Student: How does a helical binder grip a site that mixes exposed loop backbone, aromatic rings and positive charges? The target is an acylphosphatase from Parafilimonas.

Target sequence: MGVTAKHIIIKGKVQGVFFRKYAKQKATELGLSGWVKNIISGDVEMFAQGNKEAVIELLEWCRQGSPAANVEKVESRDAAADTNLSNFSVHYD

Starting binder sequence: MSEEARRLARELIREGIRAPSPAALYRGTREFIRRKGASSRLISQMVEVDMRIIRRLKRMGGESPAIRKLIVLVDDIVIVFEEILEEMQ

The predicted pose of the binder on its target:
């Protein structure tokens, strides 16, 4: 019935390691919509929504990240679904 | 590997260093590709060049803040290139 939506912060050595590229690939494989971006703190910020089990699988993937990443912490919280999102993309704002 | 691809990849990196924000780097990268009229083959070659640059930068001192900032810059450019390549399909 419902769409599961999460707001996620990934901390560690996560910028300059293609984290966003691999996150987009993984989320797309899982049929999720949302976005991922680098933020000025050095973290990666993500919003993901869709099937609950798929969101959980994405969160588990985030703990490992891209091959070159060194993920120290994954923080997530429930978020409101955004019905305007139909795909998963990299943001630059 | 193409000499043209190496030259253009280095040129874009030099321009990108001066970008005031990630959004500006994104727009500048797309404008650069449009201005040069780069084919999907040339863009793919530039991705390969940039990947080699990232590997070299990591060997030189990936722990250095200055080098890490440059790695992040080139990482951004590659992701934009891949977006453009997807659009060309």
């Amino acid at each position: 019935m419902g769409v599961t939506a999460k707001h996620i912060i990934i901390k560690g050595k996560v910028q300059g390691v293609f984290f966003r590229k691999y996150a987009k690939q993984k989320a797309t494989e899982l049929g999720l919509s949302g976005w991922v971006k680098n933020i000025i703190s050095g973290d990666v910020e993500m919003f993901a929504q869709g099937n609950k089990e798929a969101v959980i699988e994405l969160l588990e993937w985030c703990r490992q990240g891209s091959p070159a990443a060194n993920v120290e912490k994954v923080e997530s919280r429930d978020a409101a679904a955004d019905t305007n999102l139909s795909n998963f993309s990299v943001h630059y704002d | 590997m193409s000499e043209e691809a190496r030259r253009l990849a280095r040129e874009l990196i030099r321009e990108g260093i001066r970008a005031p924000s990630p959004a500006a780097l994104y727009r500048g990268t797309r404008e650069f590709i449009r201005r040069k009229g780069a084919s999907s083959r040339l863009i793919s070659q530039m991705v390969e060049v940039d990947m080699r640059i990232i590997r070299r930068l990591k060997r030189m001192g990936g722990e250095s803040p200055a080098i890490r900032k440059l790695i992040v810059l080139v990482d951004d450019i590659v992701i934009v290139f891949e977006e453009i390549l997807e659009e060309m399909q």

Tutor: It has to satisfy polar groups while covering greasy ones. The binder's fourth helix lies against the target's Gln15 to Phe18 loop and offers carboxylates to target Arg20, Lys21 and Lys24, while its second and third helices reach target Tyr92 and Phe18, respectively. All structures and outcomes here come from computation, not experiment.

Student: Binder Glu86 forms a salt bridge with target Lys24. What does Glu86Asp do?

Tutor: Predicted binding is essentially unchanged. The shorter aspartate loses the bridge, which suggests that this pairing contributes little. The starting design remains the running best.

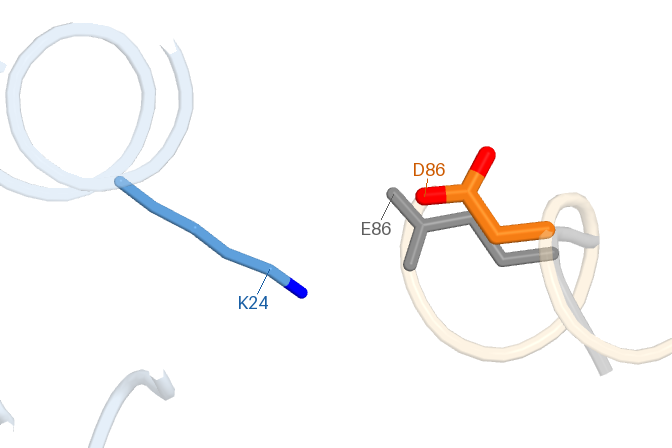
Glu86Asp beside target Lys24, with the old side chain gray, the new one orange and target residues blue. In every panel, a dashed line is a polar contact in that particular model; the text follows the consensus of the predictions, so the two can differ.

Student: Next is Ile54Phe+Ile79Leu. Ile54, in the third helix, touches target Phe18; Ile79, in the fourth, touches target Phe18, Arg20, Lys21 and Val90.

Tutor: This design ranks higher and becomes the running best. Phe54 reaches Gly16 as well as Phe18, while Leu79 gives up Phe18 but keeps the rest. Binder Asp75, already hydrogen-bonded to the backbone of target Phe18, adds bonds to that of Gly16 and Val17. The loop may be better seated, though the credit belongs to the pair.

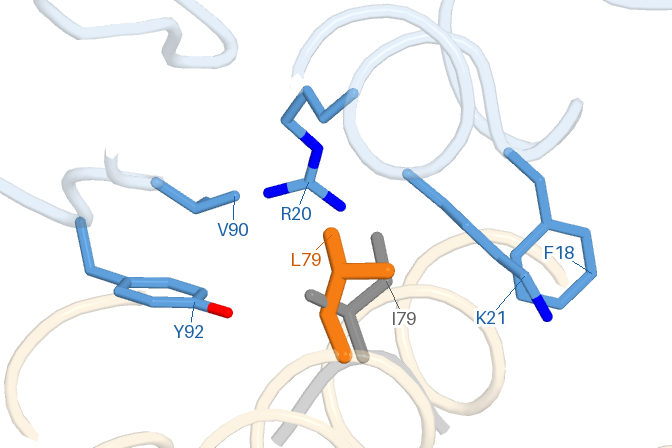
Ile79Leu with target Phe18, Arg20, Lys21, Val90 and Tyr92.

Student: And Leu85Ile, at a fourth-helix position with no steady target contact?

Tutor: It ranks about the same and is not kept. Isoleucine makes no lasting contact either.

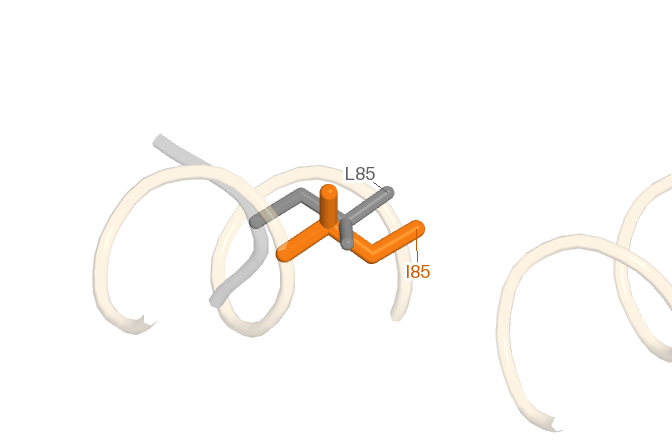
Leu85Ile, with no target residue near enough to draw.

Student: What about Phe54Ile+Glu82Asp? Phe54 covers target Gly16 and Phe18, and Glu82 lies against target Lys21 in a salt bridge.

Tutor: The modelled interaction gets weaker. Asp82 keeps the bridge but not the packing, Ile54 misses Gly16, and binder Asp75 loses its bonds to Gly16 and Val17. A looser hold on the loop could explain it, but either substitution may contribute.

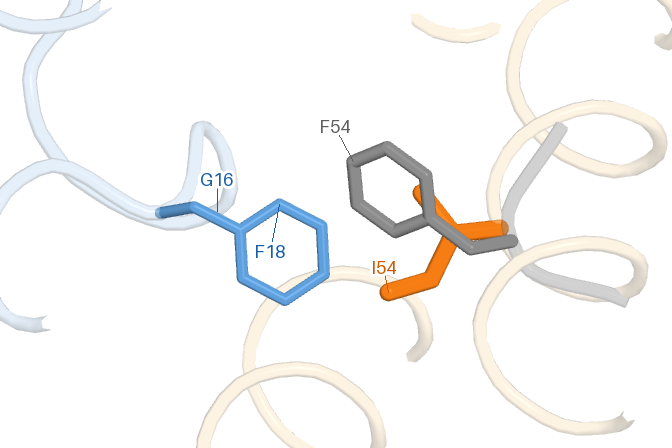
Phe54Ile with target Gly16 and Phe18.

Student: Lys58, in the third helix, only grazes target Gly16 and Val17. How does Lys58Tyr fare?

Tutor: The modelled interface deteriorates sharply. Tyr58 meets target Ala68, and binder Arg68 bonds to the backbone of target Gln15, but binder Phe54 loses Gly16 and Asp75 loses its bond to Val17. The bulky ring probably disturbs the fit around the loop.

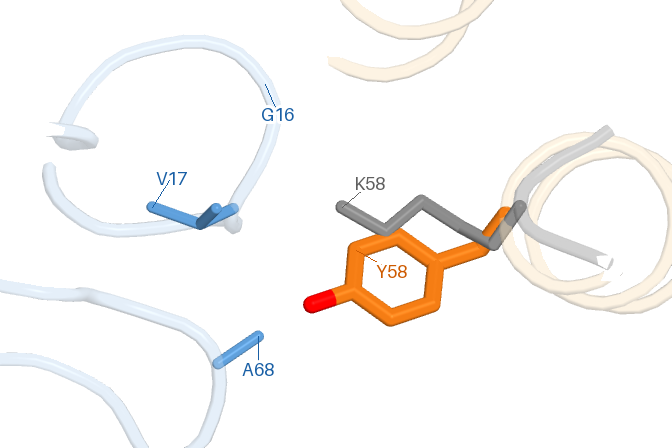
Lys58Tyr with target Gly16, Val17 and Ala68.

Student: Val80, in the fourth helix, rests against target Tyr92. What comes of Val80Ile?

Tutor: Predicted binding is improved, making this the running best. The partner is still Tyr92; isoleucine's extra carbon plausibly fills the space beside the ring more snugly.

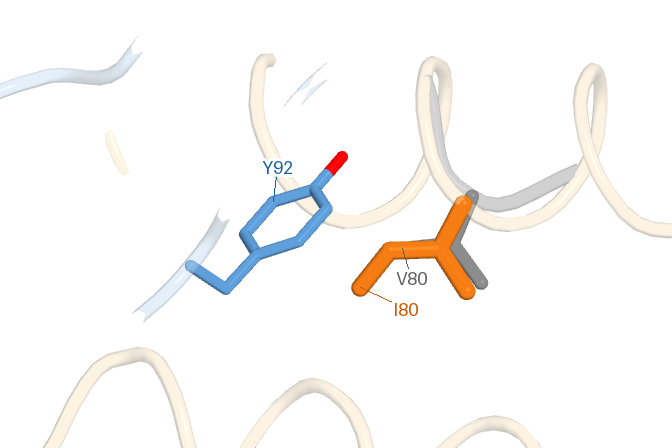
Val80Ile with target Tyr92.

Student: Then Phe54Ile+Ile80Val, where Phe54 touches target Gly16 and Phe18, and Ile80 touches target Tyr92?

Tutor: That ranks far lower. Val80 still meets Tyr92, but Ile54 reaches only Phe18, and binder Asp75 again loses its bonds to Gly16 and Val17. Since Leu79 is present, it evidently cannot sustain those bonds without help from position 54.

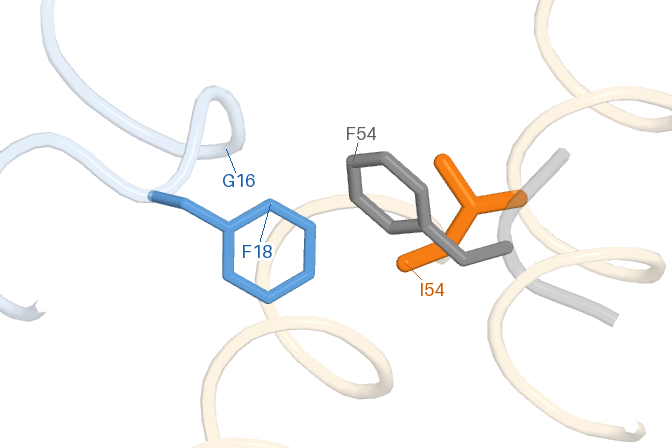
Phe54Ile with target Gly16 and Phe18.

Student: Val49, in the third helix, has no stable contact with the target. Does Val49Ala matter?

Tutor: The modelled interaction is about as strong as before, presumably because alanine also stays out of the interface. Val49 is retained.

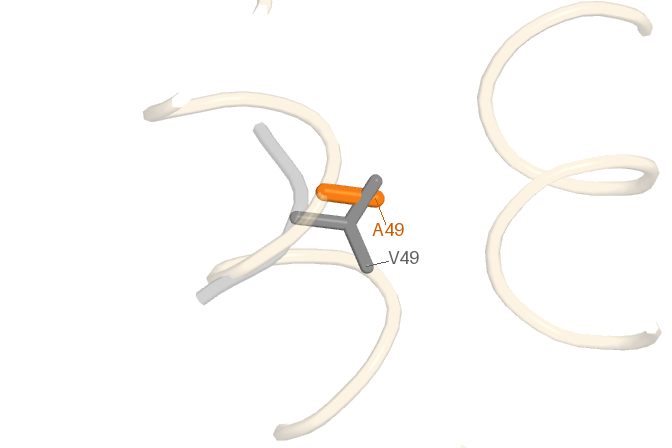
Val49Ala, with no target residue in drawing range.

Student: Glu82 and Glu86 pair with target Lys21 and Lys24. What happens with Glu82Arg+Glu86Phe?

Tutor: Predicted binding is greatly reduced, and no reliable arrangement of the complex emerges. Removing both acids and putting a positive charge near the lysines probably spoils the charge match.

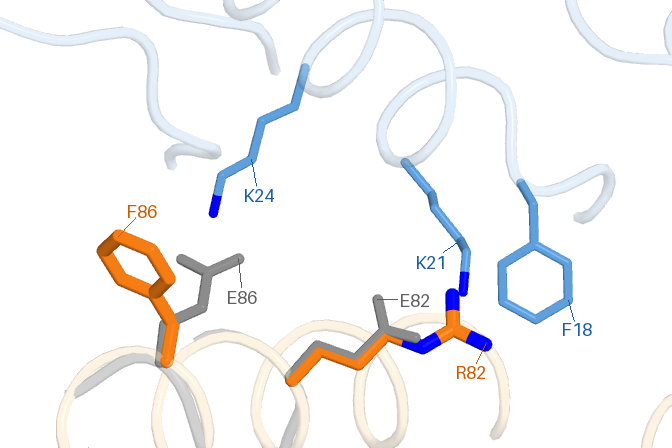
Glu82Arg+Glu86Phe overlaid on the earlier design's pose, with target Phe18, Lys21 and Lys24.

Student: And Glu82Arg+Glu83Asp? Glu82 pairs with target Lys21, while neighboring Glu83 just brushes target Val90 and Tyr92.

Tutor: It ranks far lower, again without a trustworthy placement. Arg82 is common to both designs, so repulsion from Lys21 is the natural suspect, although neither tests it alone.

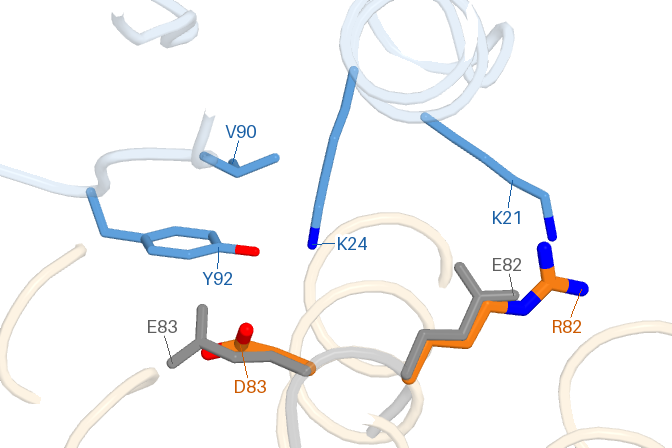
Glu82Arg+Glu83Asp overlaid on the earlier design's pose, with target Lys21, Lys24, Val90 and Tyr92.

Student: How about Phe54Tyr+Glu83Gln? Phe54 sits against target Gly16 and Phe18, and Glu83 skims target Val90 and Tyr92.

Tutor: Predicted binding hardly moves, so neither is adopted. Tyr54 keeps Phe18 and hydrogen-bonds to the Gly16 backbone, while Gln83 stays marginal. Either aromatic ring seems able to span this part of the loop.

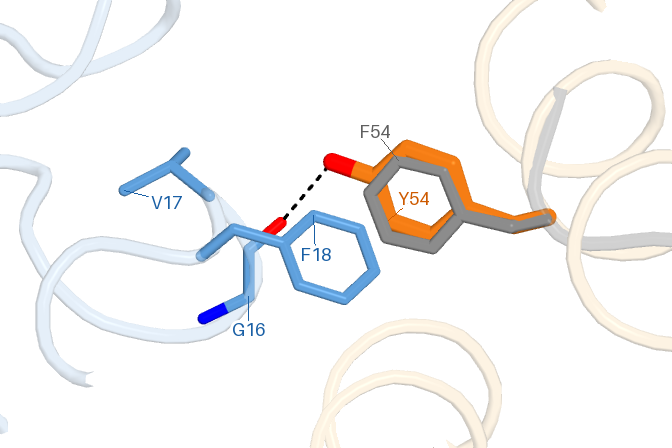
Phe54Tyr with target Gly16, Val17 and Phe18.

Student: What does Glu82Asp do alone, given Glu82's packing and salt bridge with target Lys21?

Tutor: The design ranks level with the running best, which stands. Asp82 keeps only the bridge, so charge appears to matter more than length. That also points to Phe54Ile as the likelier cause of the loss when the two were combined.

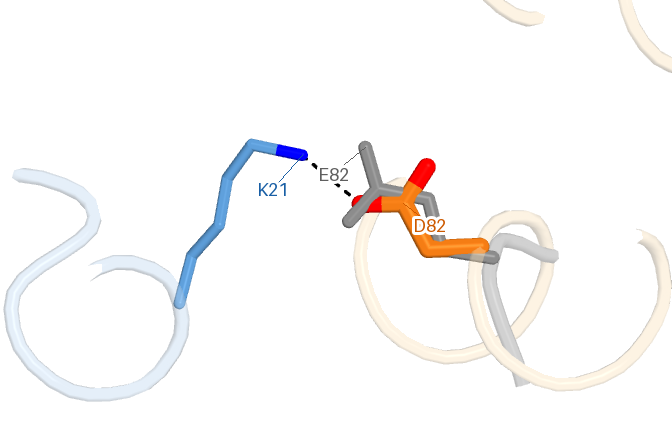
Glu82Asp with target Lys21.

Student: Now Asp76Glu+Glu86Trp. In the fourth helix, Asp76 bridges to target Arg20 and Glu86 to target Lys24.

Tutor: The modelled interaction gets much weaker, and the binder's position becomes uncertain. The longer acid may fit poorly at Arg20, or tryptophan may be too bulky; the two effects cannot be separated.

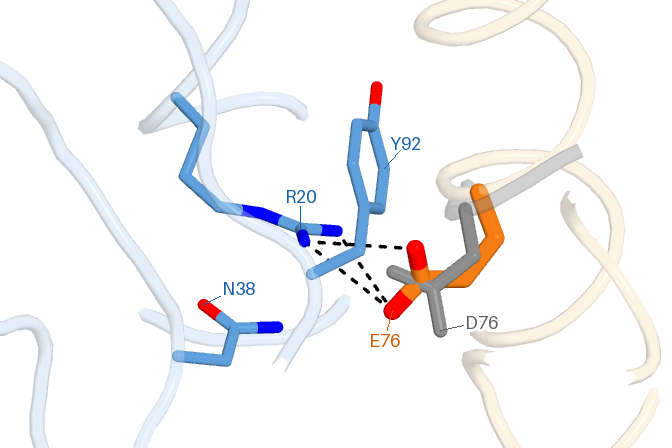
Asp76Glu with target Arg20, Asn38 and Tyr92.

Student: Met51, in the third helix, contacts target Phe18, and Ile80 contacts target Tyr92. What about Met51Thr+Ile80Glu?

Tutor: The modelled interface deteriorates badly. Thr51 loses Phe18, and Glu80 scarcely reaches Tyr92. Binder Glu83 gains a bridge to target Lys24, but binder Val72 leaves Gln15 and Asp75 loses its backbone bonds to Val17 and Phe18. Polar side chains likely make poor covers for these rings.

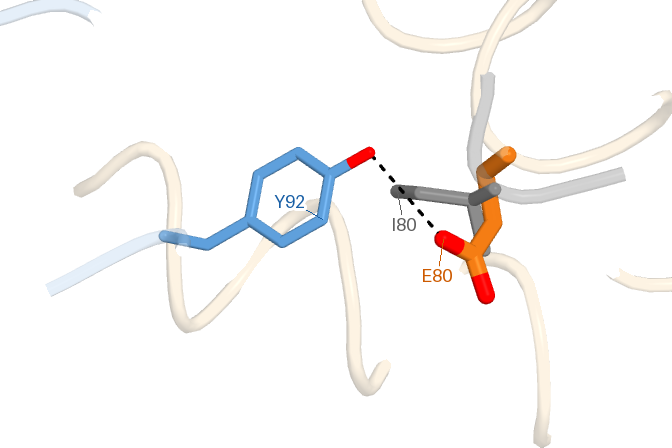
Ile80Glu with target Tyr92.

Student: And Met51Leu, at that same contact with target Phe18?

Tutor: There is no real change in rank, and Met51 stays. Leucine also touches Phe18, so a similarly sized hydrophobic group appears sufficient.

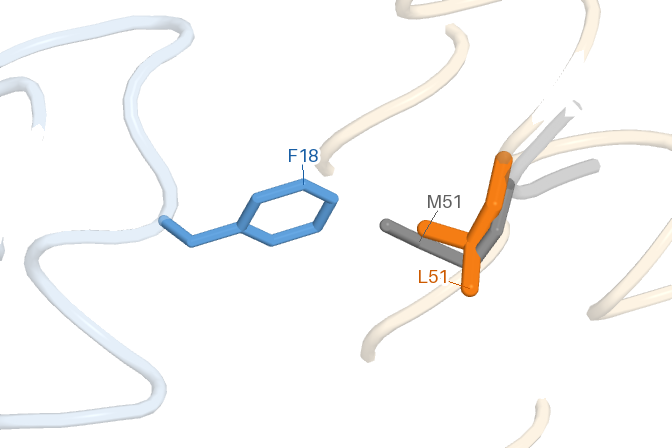
Met51Leu with target Phe18.

Student: Pro22, in the second helix, meets target Tyr92, and Leu79 lies against target Arg20, Lys21 and Val90. How does Pro22Asn+Leu79Phe do?

Tutor: Predicted binding is heavily reduced, with no dependable docked structure. Phenylalanine may crowd the space at 79, or asparagine may sacrifice proline's rigidity and nonpolar surface.

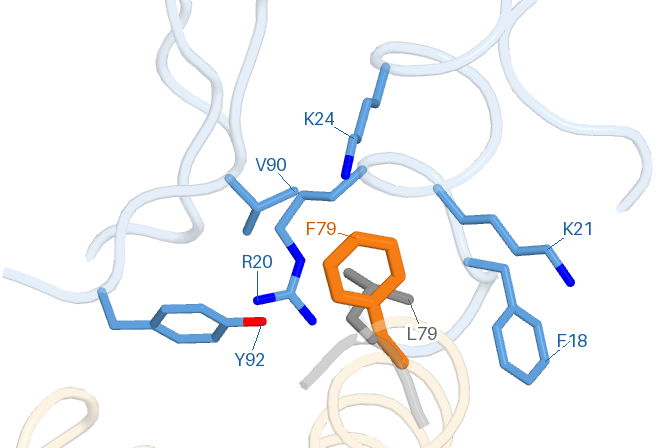
Leu79Phe with target Phe18, Arg20, Lys21, Lys24, Val90 and Tyr92.

Student: Val72, in the fourth helix, touches target Gln15. What is the effect of Val72Ile?

Tutor: The modelled interface is about as good, and the running best holds. Isoleucine keeps Gln15, but its extra carbon finds no new partner.

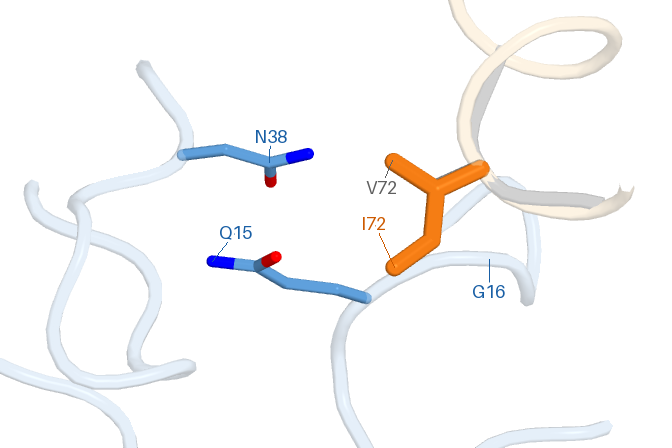
Val72Ile with target Gln15, Gly16 and Asn38.

Student: What of Tyr26Ile+Leu79Ile? Tyr26, in the second helix, contacts target Tyr92, and Leu79 contacts target Arg20, Lys21 and Val90.

Tutor: This design ranks much lower. Ile26 still touches Tyr92, but binder Ala23 loses its backbone-to-backbone hydrogen bond with that residue. Ile79 loses Lys21, while binder Phe54 and Val72 lose Gly16 and Gln15. Such scattered losses suggest the binder shifts, though either substitution could be responsible.

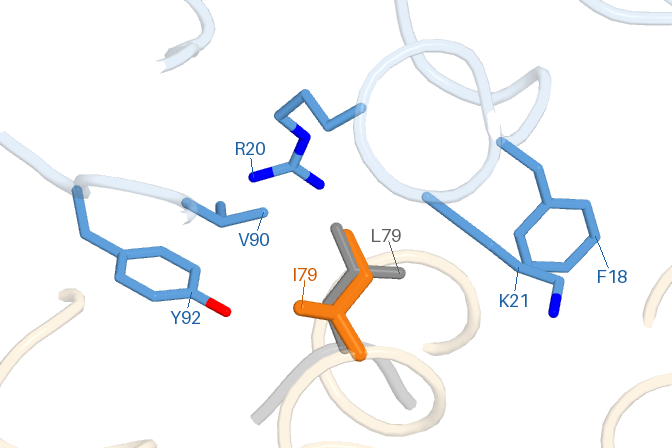
Leu79Ile with target Phe18, Arg20, Lys21, Val90 and Tyr92.

Student: Which design is best overall?

Tutor: The one carrying Ile54Phe+Ile79Leu+Val80Ile. It ranks far higher than the start, and its interface is predicted with confidence.

Final binder sequence: MSEEARRLARELIREGIRAPSPAALYRGTREFIRRKGASSRLISQMVEVDMRIFRRLKRMGGESPAIRKLIVLVDDIVLIFEEILEEMQ

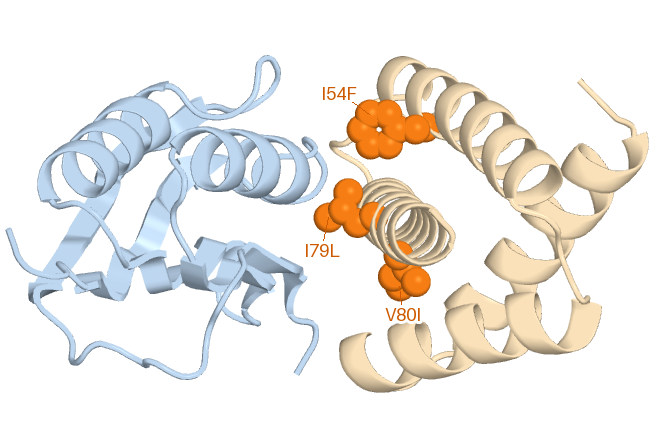
The final complex, with the target pale blue, the binder pale orange and side chains that differ from the start as orange spheres.

Student: So what does this target want from a binder?

Tutor: At the target's loop, the predictions favor Asp75 bonding to the backbone from Gly16 to Phe18, with an aromatic ring at binder position 54 and hydrophobic support from Met51 or Leu51, Ile71, Val72 and Val78. Around target Tyr92, they favor Ile80 over valine, alongside Pro22, Tyr26 and the backbone bond from Ala23. Leu79 sits between these patches, and the target's positive charges are met by Asp75 and Asp76 at Arg20 and an acid at 82 beside Lys21. The bridge to Lys24 looks dispensable.

The predictions argue against tyrosine at 58. Less certainly, because those substitutions came in pairs, they disfavor isoleucine at 54, arginine at 82, polar groups at 51 and 80, and large rings at 79 or 86.